Reading a Designed Interface: Binder Variants Against a CHC2-Type Zinc Finger Protein

The surface that the binder covers on its target is a mixed one: helices offering greasy side chains beside polar and acidic ones, short strands that carry a histidine and charged residues, and loops rich in proline. The target is the zinc finger CHC2-type domain-containing protein from Ktedonobacterales, and the sequence shown may be only one domain of it. The binder is a 63-residue miniprotein with a helix followed by three strands.

Target sequence: MTPEPLAFPRAARSTTTGLIAWVNEELDLRDVVEKTRPETALRDAGKGCIGWCPWHDDTSAQSDGTPGTPSLYVVRDKLHGWSWRCLSTNCGANSGPMHHAFDWLLWHCAGQLPQAMALANEWKGQRDE
Starting binder sequence: MTEEELRKRVEEIAEKISKIAEKKGYYVYPFQDDLDGSYWLTIYIPFYEDDKEYMRSVHIRLN

Computed backbone of the complex, before any changes:
Amino acid sequence: MTPEPLAFPRAARSTTTGLIAWVNEELDLRDVVEKTRPETALRDAGKGCIGWCPWHDDTSAQSDGTPGTPSLYVVRDKLHGWSWRCLSTNCGANSGPMHHAFDWLLWHCAGQLPQAMALANEWKGQRDE
Amino acid sequence: MTEEELRKRVEEIAEKISKIAEKKGYYVYPFQDDLDGSYWLTIYIPFYEDDKEYMRSVHIRLN
């Protein structure tokens, strides 16, 4: 059976584009989040995982005195792999669509491309042995 | 317009943008947002600051 085509074309010709696409589509972001940001304390929550957002103060009590709630969502996108987002409207990680797994690496590395690529290659090498 | 027709039009736009972006050294990742089904492009843009290489992403909604 021929695999169903993706909804969007992949830019598979560039080595860098291929690595980014692999991260977004094949990397298990749950493991990456847990190892890069263990403070998220991810746990299963129905359609994916929920955890404490590391990009803002997610653990503070709410204004009415109730405990804070985890705002970090990590879910498997049906079409394009794992993604994540903070559901707090006051967090920078709330803006835009769901963020890709590669965006997690960029955020974790403060935008520093060689570091993000090194992590991507490290994870890919582990999968390939 | 059917969902299939919309998807095909979005794929055509994404392919055209991807070809232009690759000539400029950018990386384009098209996707469908699982939250509301909207179609997007993520463009990864490398840049240099103080001789260090960085990358940022921008997200463009197609519908």
């Amino acid at each position: 059976m021929t695999p169903e085509p993706l909804a969007f074309p992949r830019a598979a010709r560039s080595t860098t584009t291929g690595l980014i696409a692999w991260v977004n589509e094949e990397l298990d972001l749950r493991d990456v989040v847990e190892k890069t940001r263990p403070e998220t304390a991810l746990r299963d929550a129905g359609k994916g995982c929920i955890g404490w957002c590391p990009w803002h103060d997610d653990t503070s009590a709410q204004s009415d005195g109730t405990p804070g709630t985890p705002s970090l969502y990590v879910v498997r996108d049906k079409l394009h792999g794992w993604s994540w987002r903070c559901l707090s409207t006051n967090c920078g990680a709330n803006s835009g669509p769901m963020h890709h797994a590669f965006d997690w690496l960029l955020w974790h590395c403060a935008g520093q491309l060689p570091q993000a690529m090194a992590l991507a290659n490290e994870w890919k090498g582990q999968r390939d042995e | 317009m059917t969902e299939e027709e919309l998807r095909k039009r979005v794929e055509e736009i994404a392919e055209k943008i991807s070809k232009i972006a690759e000539k400029k050294g950018y990386y384009v990742y098209p996707f469908q947002d699982d939250l509301d089904g909207s179609y997007w492009l993520t463009i990864y843009i490398p840049f240099y600051e103080d001789d260090k290489e960085y990358m940022r992403s921008v997200h463009i909604r197609l519908n």

No bench work stands behind this guide: the structures are computed, and each effect is called from how a structure prediction model scores the interface. "The template" means the best design so far. Every change is made to the binder, and each variant is compared with the template of that moment.

Q: Is the Y44M variant worth synthesizing if my goal is tighter binding?
A: No, it is predicted to bind far worse, so the template stays as it is. Y44 sits on the binder's second strand, where it packs on the target's I20, F102, D103 and L106 and hydrogen-bonds to D103. With M44 the model no longer places the complex confidently, so no new contacts can be read. Methionine is greasy but has neither ring nor hydroxyl, which probably explains the loss.

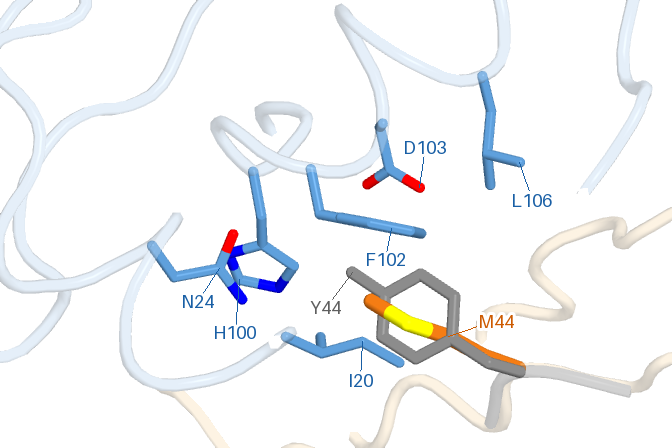
Close-up of Y44M, with the old side chain in gray, the new one in orange and the target's I20, N24, H100, F102, D103 and L106 in blue. In every panel, a dashed line is a polar contact in that particular model; only those that persist from model to model count as bonds in the text.

Q: Characterise the binding outcome of Y39F/T42D.
A: Impaired binding, by prediction, and neither change is kept. Both residues are on the binder's second strand. Residue 39 has no steady target contact before or after. T42 packs on and hydrogen-bonds to the target's H100; D42 keeps the hydrogen bond but brings a negative charge near the target's acidic D103. The binder's F31 also loses its contact with the target's H80. Like charges in proximity may contribute, though the pair cannot be separated.

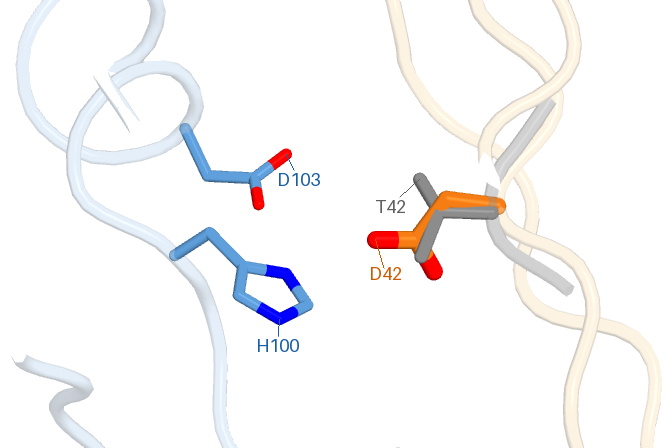
Close-up of T42D with the target's H100 and D103.

Q: Describe the change in predicted affinity resulting from F31R/D34F.
A: Predicted affinity holds about steady, and the template is unchanged. On the binder's first strand, F31 packs on the target's H80, P97 and H100. R31 gives up P97 and gains hydrogen bonds to S83, H100 and the backbone of H80. In the loop that follows, D34 sits near the target's like-charged D77, while F34 packs on V75, D77, H80 and M98. One change may offset the other, but the pair alone cannot show it.

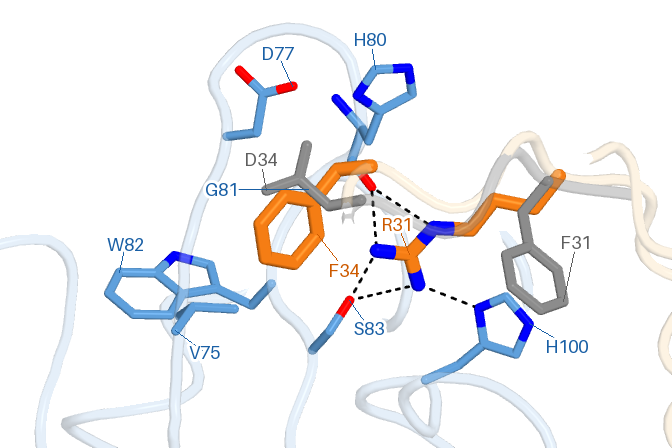
Close-up of F31R/D34F with the target's V75, D77, H80, G81, W82, S83 and H100.

Q: How is the thermodynamic favourability of binding affected by R7Q?
A: It is essentially unaffected, according to the model, and the change is not adopted. Residue 7 lies on the binder's helix and has no steady contact with the target as either arginine or glutamine. Swapping a charged side chain for a neutral polar one probably matters little where nothing is being touched.

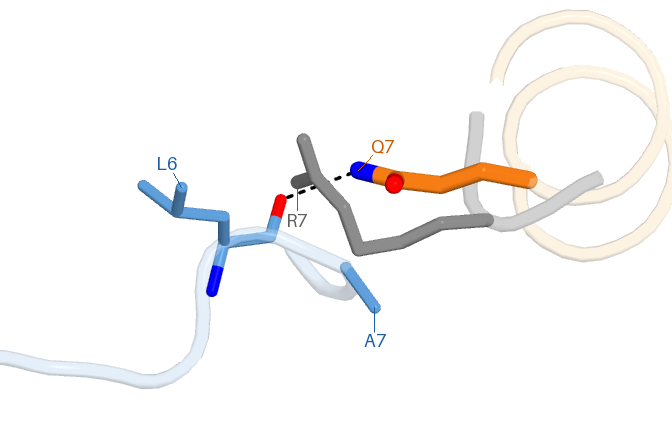
Close-up of R7Q with the target's L6 and A7.

Q: Would Y27K/D34Y disrupt binding to the target?
A: No, it is predicted to enhance binding, and both changes pass into the template. On the first strand, Y27 packs on the target's T16, T17 and I20, whereas K27 keeps only T16. In the loop, Y34 packs on the target's D77, where D34 had placed a like charge. The binder's neighbouring D33 also gains a hydrogen bond to the backbone of the target's M98. Removing the like charge is a plausible help, but the two changes are not tested apart.

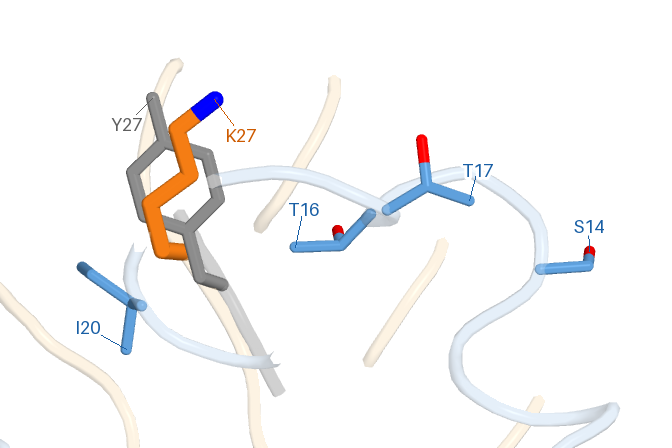
Close-up of Y27K with the target's S14, T16, T17 and I20.

Q: What's the binding outcome of P30L/F31Y?
A: A reduction, the model predicts, so the template keeps P30 and F31. These are neighbours on the binder's first strand. P30 packs on the target's F8 and R13; L30 holds only F8. F31 packs on the target's P97 and H100, and Y31 keeps both while adding H80 and a hydrogen bond to the backbone of M98. The contacts gained and lost don't explain the drop, and neither change can be singled out.

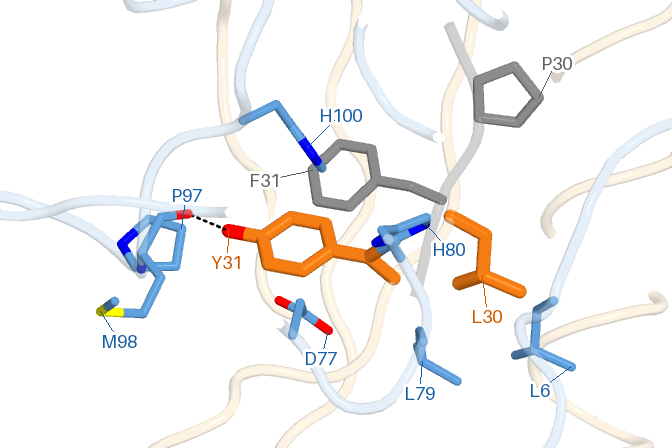
Close-up of P30L/F31Y with the target's L6, D77, L79, H80, P97, M98 and H100.

Q: Is the Y44F variant worth synthesizing if my goal is tighter binding?
A: No, it probably binds worse, on the model's reading, and Y44 is retained. In the current template Y44 packs on the target's I20, F102 and L106 and hydrogen-bonds to N24. F44 still packs on F102 and picks up H100, but loses I20, L106 and the hydrogen bond. Away from the change, the binder's E11 loses the target's P9. Phenylalanine keeps the ring and drops only the hydroxyl, so that polar group seems to matter here.

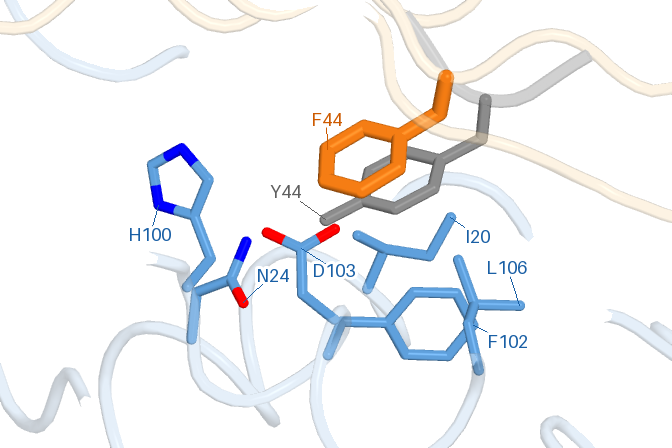
Close-up of Y44F with the target's I20, N24, H100, F102, D103 and L106.

Q: Characterise the binding outcome of Q32T.
A: Severely impaired binding, by prediction; Q32 stays. On the first strand, Q32 makes only slight contact with the target's L6, A7 and H80, and T32 has no steady contact. The whole pose moves: the binder's Y29 gives up the target's N24 and E25 for T17, F31 reaches I20 and A21, and E11 leaves P9. Threonine is shorter, but such slight contacts don't explain so large a fall.

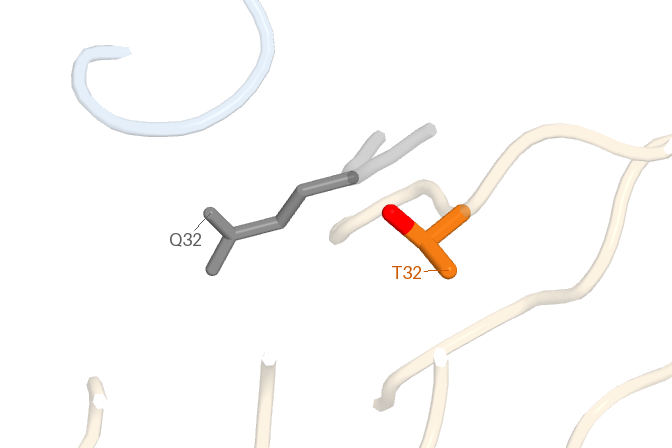
Close-up of Q32T, with the old binder laid onto the new pose and no target residue close enough to be drawn.

Q: Describe the change in predicted affinity resulting from R56K.
A: Predicted affinity holds about steady, and the template is left alone. Residue 56, on the binder's third strand, has no steady target contact with either side chain. Lysine also preserves the positive charge, so little is likely to change.

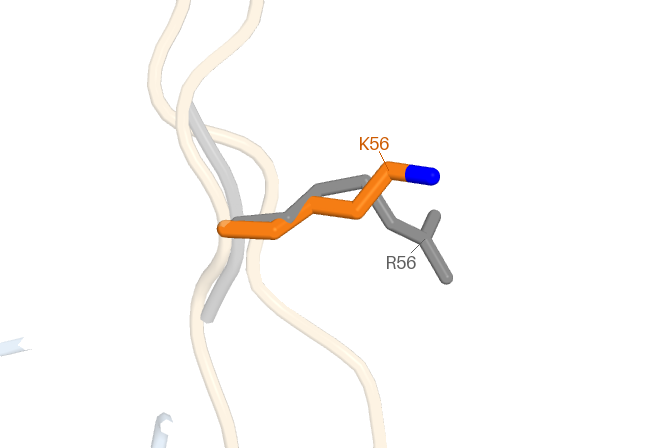
Close-up of R56K, with no target residue close enough to be drawn.

Q: How is the thermodynamic favourability of binding affected by Y44E?
A: It goes down sharply in the prediction, and Y44 remains. The tyrosine packs on the target's I20, F102 and L106 and hydrogen-bonds to N24. With E44 the complex has no trustworthy placement, so its contacts can't be compared. A negative charge in place of an aromatic ring is probably a poor match for these greasy neighbours.

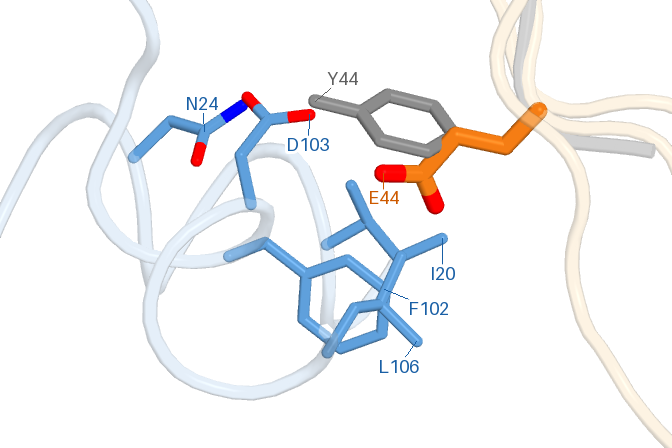
Close-up of Y44E, laid onto the earlier design's pose, with the target's I20, N24, F102, D103 and L106.

Q: Would M55E disrupt binding to the target?
A: Yes, binding is predicted to be badly disrupted, and the template keeps M55. On the third strand, M55 packs on the target's L106 and L113, and its backbone pairs with that of G111. The model finds no confident placement for the E55 version. The likely reason is that a charged side chain replaces a greasy one facing two leucines.

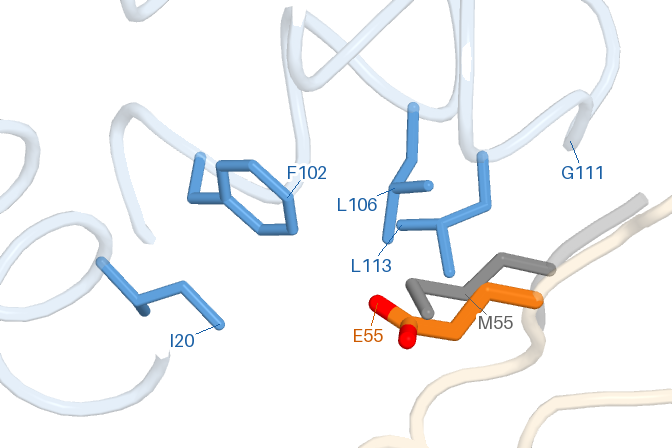
Close-up of M55E with the target's I20, F102, L106, G111 and L113.

Q: What's the binding outcome of V28T?
A: An improvement, as computed, and T28 joins the template. On the first strand, V28 makes only slight contact with the target's R13 and T16. T28 hydrogen-bonds to T15, and its backbone now hydrogen-bonds to S14, T15 and T16. The binder's Y44 loses F102 in exchange. Threonine is about valine's size but polar, which may suit this stretch of serine and threonines.

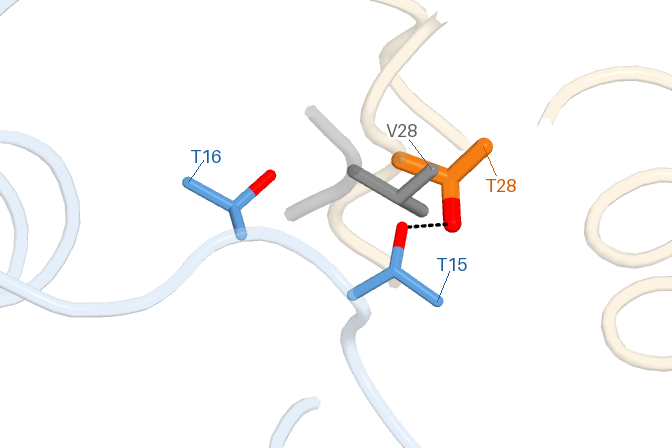
Close-up of V28T with the target's T15 and T16.

Q: Is the E53S variant worth synthesizing if my goal is tighter binding?
A: Probably not; predicted binding looks about unchanged, and E53 stays. On the third strand, E53 packs on the target's L113 and P114, and its backbone pairs with that of L113. S53 keeps the backbone pairing and P114, losing only the packing on L113. What survives is mostly independent of the side chain, which may be why the smaller residue is tolerated.

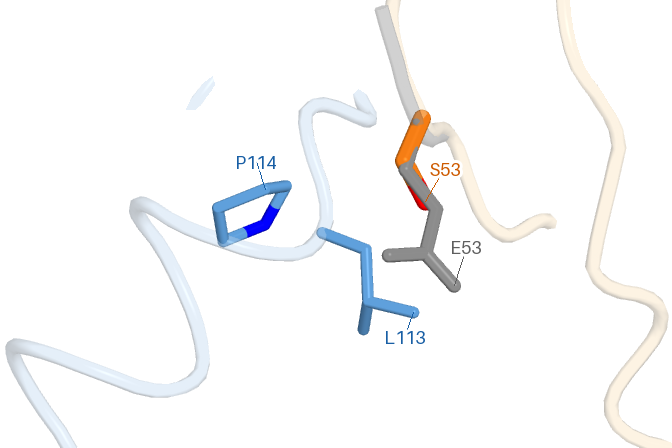
Close-up of E53S with the target's L113 and P114.

Q: Characterise the binding outcome of F31Q.
A: Impaired binding, the model suggests, so F31 is kept. Q31 still packs on the target's P97 and H100 and adds hydrogen bonds to H100 and the backbone of M98. Elsewhere, the binder's T42 loses its contacts with H100, while E22 gains T15. The lost aromatic ring possibly outweighs the added polar contacts.

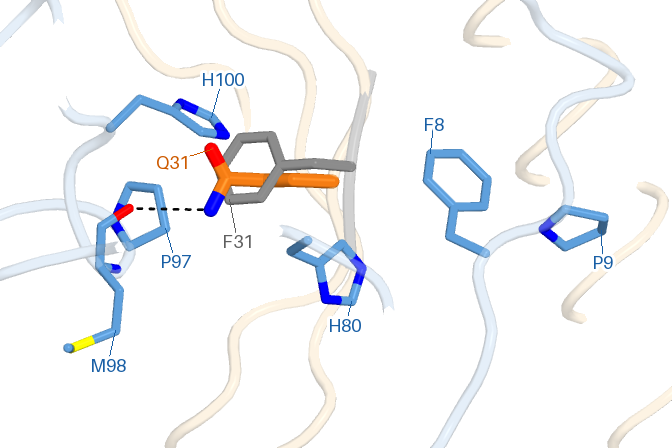
Close-up of F31Q with the target's F8, P9, H80, P97, M98 and H100.

Q: Describe the change in predicted affinity resulting from K27H.
A: Predicted affinity rises, and H27 enters the template. K27 packs on the target's T15 and T16. H27 packs on T16, T17 and I20 and hydrogen-bonds to S14 and T17. The pose shifts as well: the binder's R7 now reaches the target's L6, A14 reaches F8, and E22 hydrogen-bonds to T17, while T28 loses backbone hydrogen bonds to S14 and T15. Histidine's ring can both pack and hydrogen-bond, which probably suits this mixed patch.

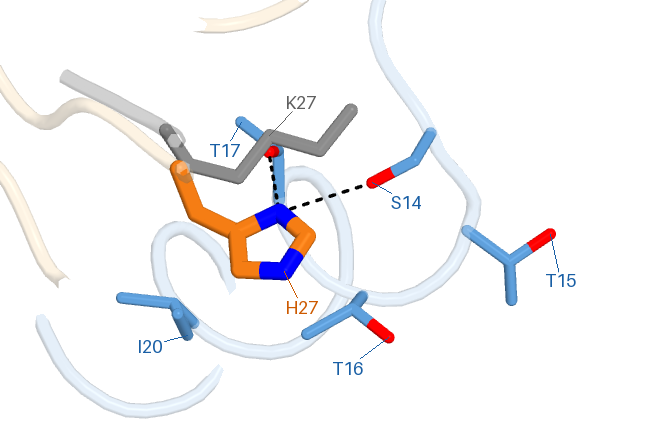
Close-up of K27H with the target's S14, T15, T16, T17 and I20.

Q: How is the thermodynamic favourability of binding affected by R7E?
A: It goes down by a large margin, on prediction, and R7 stays. In this template the helix residue R7 packs on the target's L6; E7 has no steady contact. The binder's Y39 also loses L6, while the backbone of Q32 gains a hydrogen bond to H80. Reversing the charge may play a part, but the lost contacts seem too few to account for the whole drop.

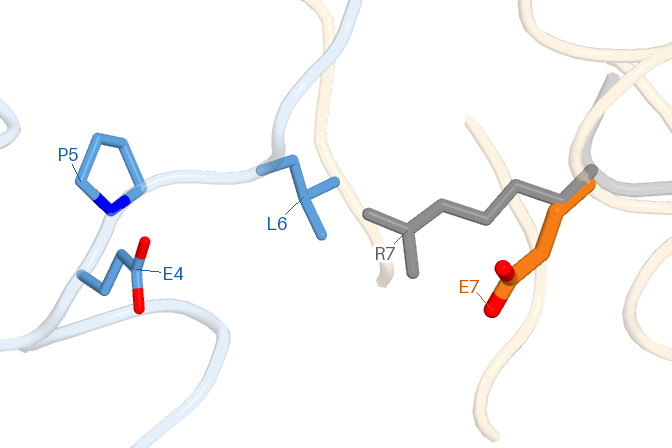
Close-up of R7E with the target's E4, P5 and L6.

Q: Would Y26H disrupt binding to the target?
A: No, binding looks about undisturbed in the model, and the template does not change. Residue 26 lies in the loop before the first strand and only grazes the target's T17, as tyrosine or as histidine. With so little contact at stake, the swap probably has little to act on.

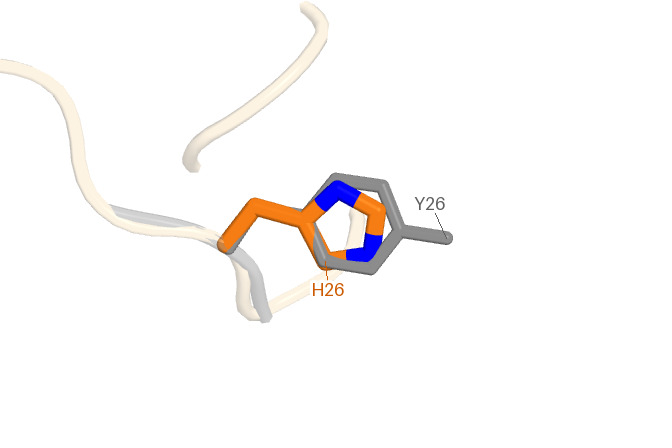
Close-up of Y26H, with no target residue close enough to be drawn.

The overall best design is therefore the start carrying Y27H, V28T and D34Y, and it is predicted to be far better than the start.

Final binder sequence: MTEEELRKRVEEIAEKISKIAEKKGYHTYPFQDYLDGSYWLTIYIPFYEDDKEYMRSVHIRLN

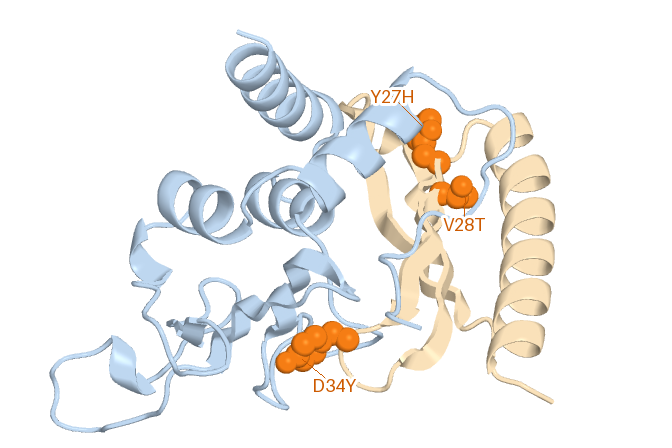
The whole final complex, with the target in pale blue, the binder in pale orange and the side chains that differ from the start as orange spheres.

What does this target want from a binder? The predictions favor a tyrosine at position 44, against the target's I20, F102, D103 and L106: methionine, glutamate and even phenylalanine all lose ground, so both ring and hydroxyl appear useful. At position 55 they favor a greasy side chain facing F102, L106 and L113, and warn against a negative charge. Near the target's S14 to T17, they favor side chains that can hydrogen-bond, with histidine at 27 and threonine at 28 each helping when changed alone.

Other lessons carry more doubt. Keeping F31 against P97 and H100 looks sensible, since glutamine alone is worse, but arginine and tyrosine there were tried only alongside other changes. An aromatic residue at 34, near the target's D77, looks preferable to an acid, though its benefit was never isolated. Q32 is best left alone, for reasons the contacts don't reveal. On the helix, position 7 should not become acidic, although glutamine was tolerated in the starting design. Positions 26, 53 and 56 tolerate the single swaps tried, so they offer room for other needs.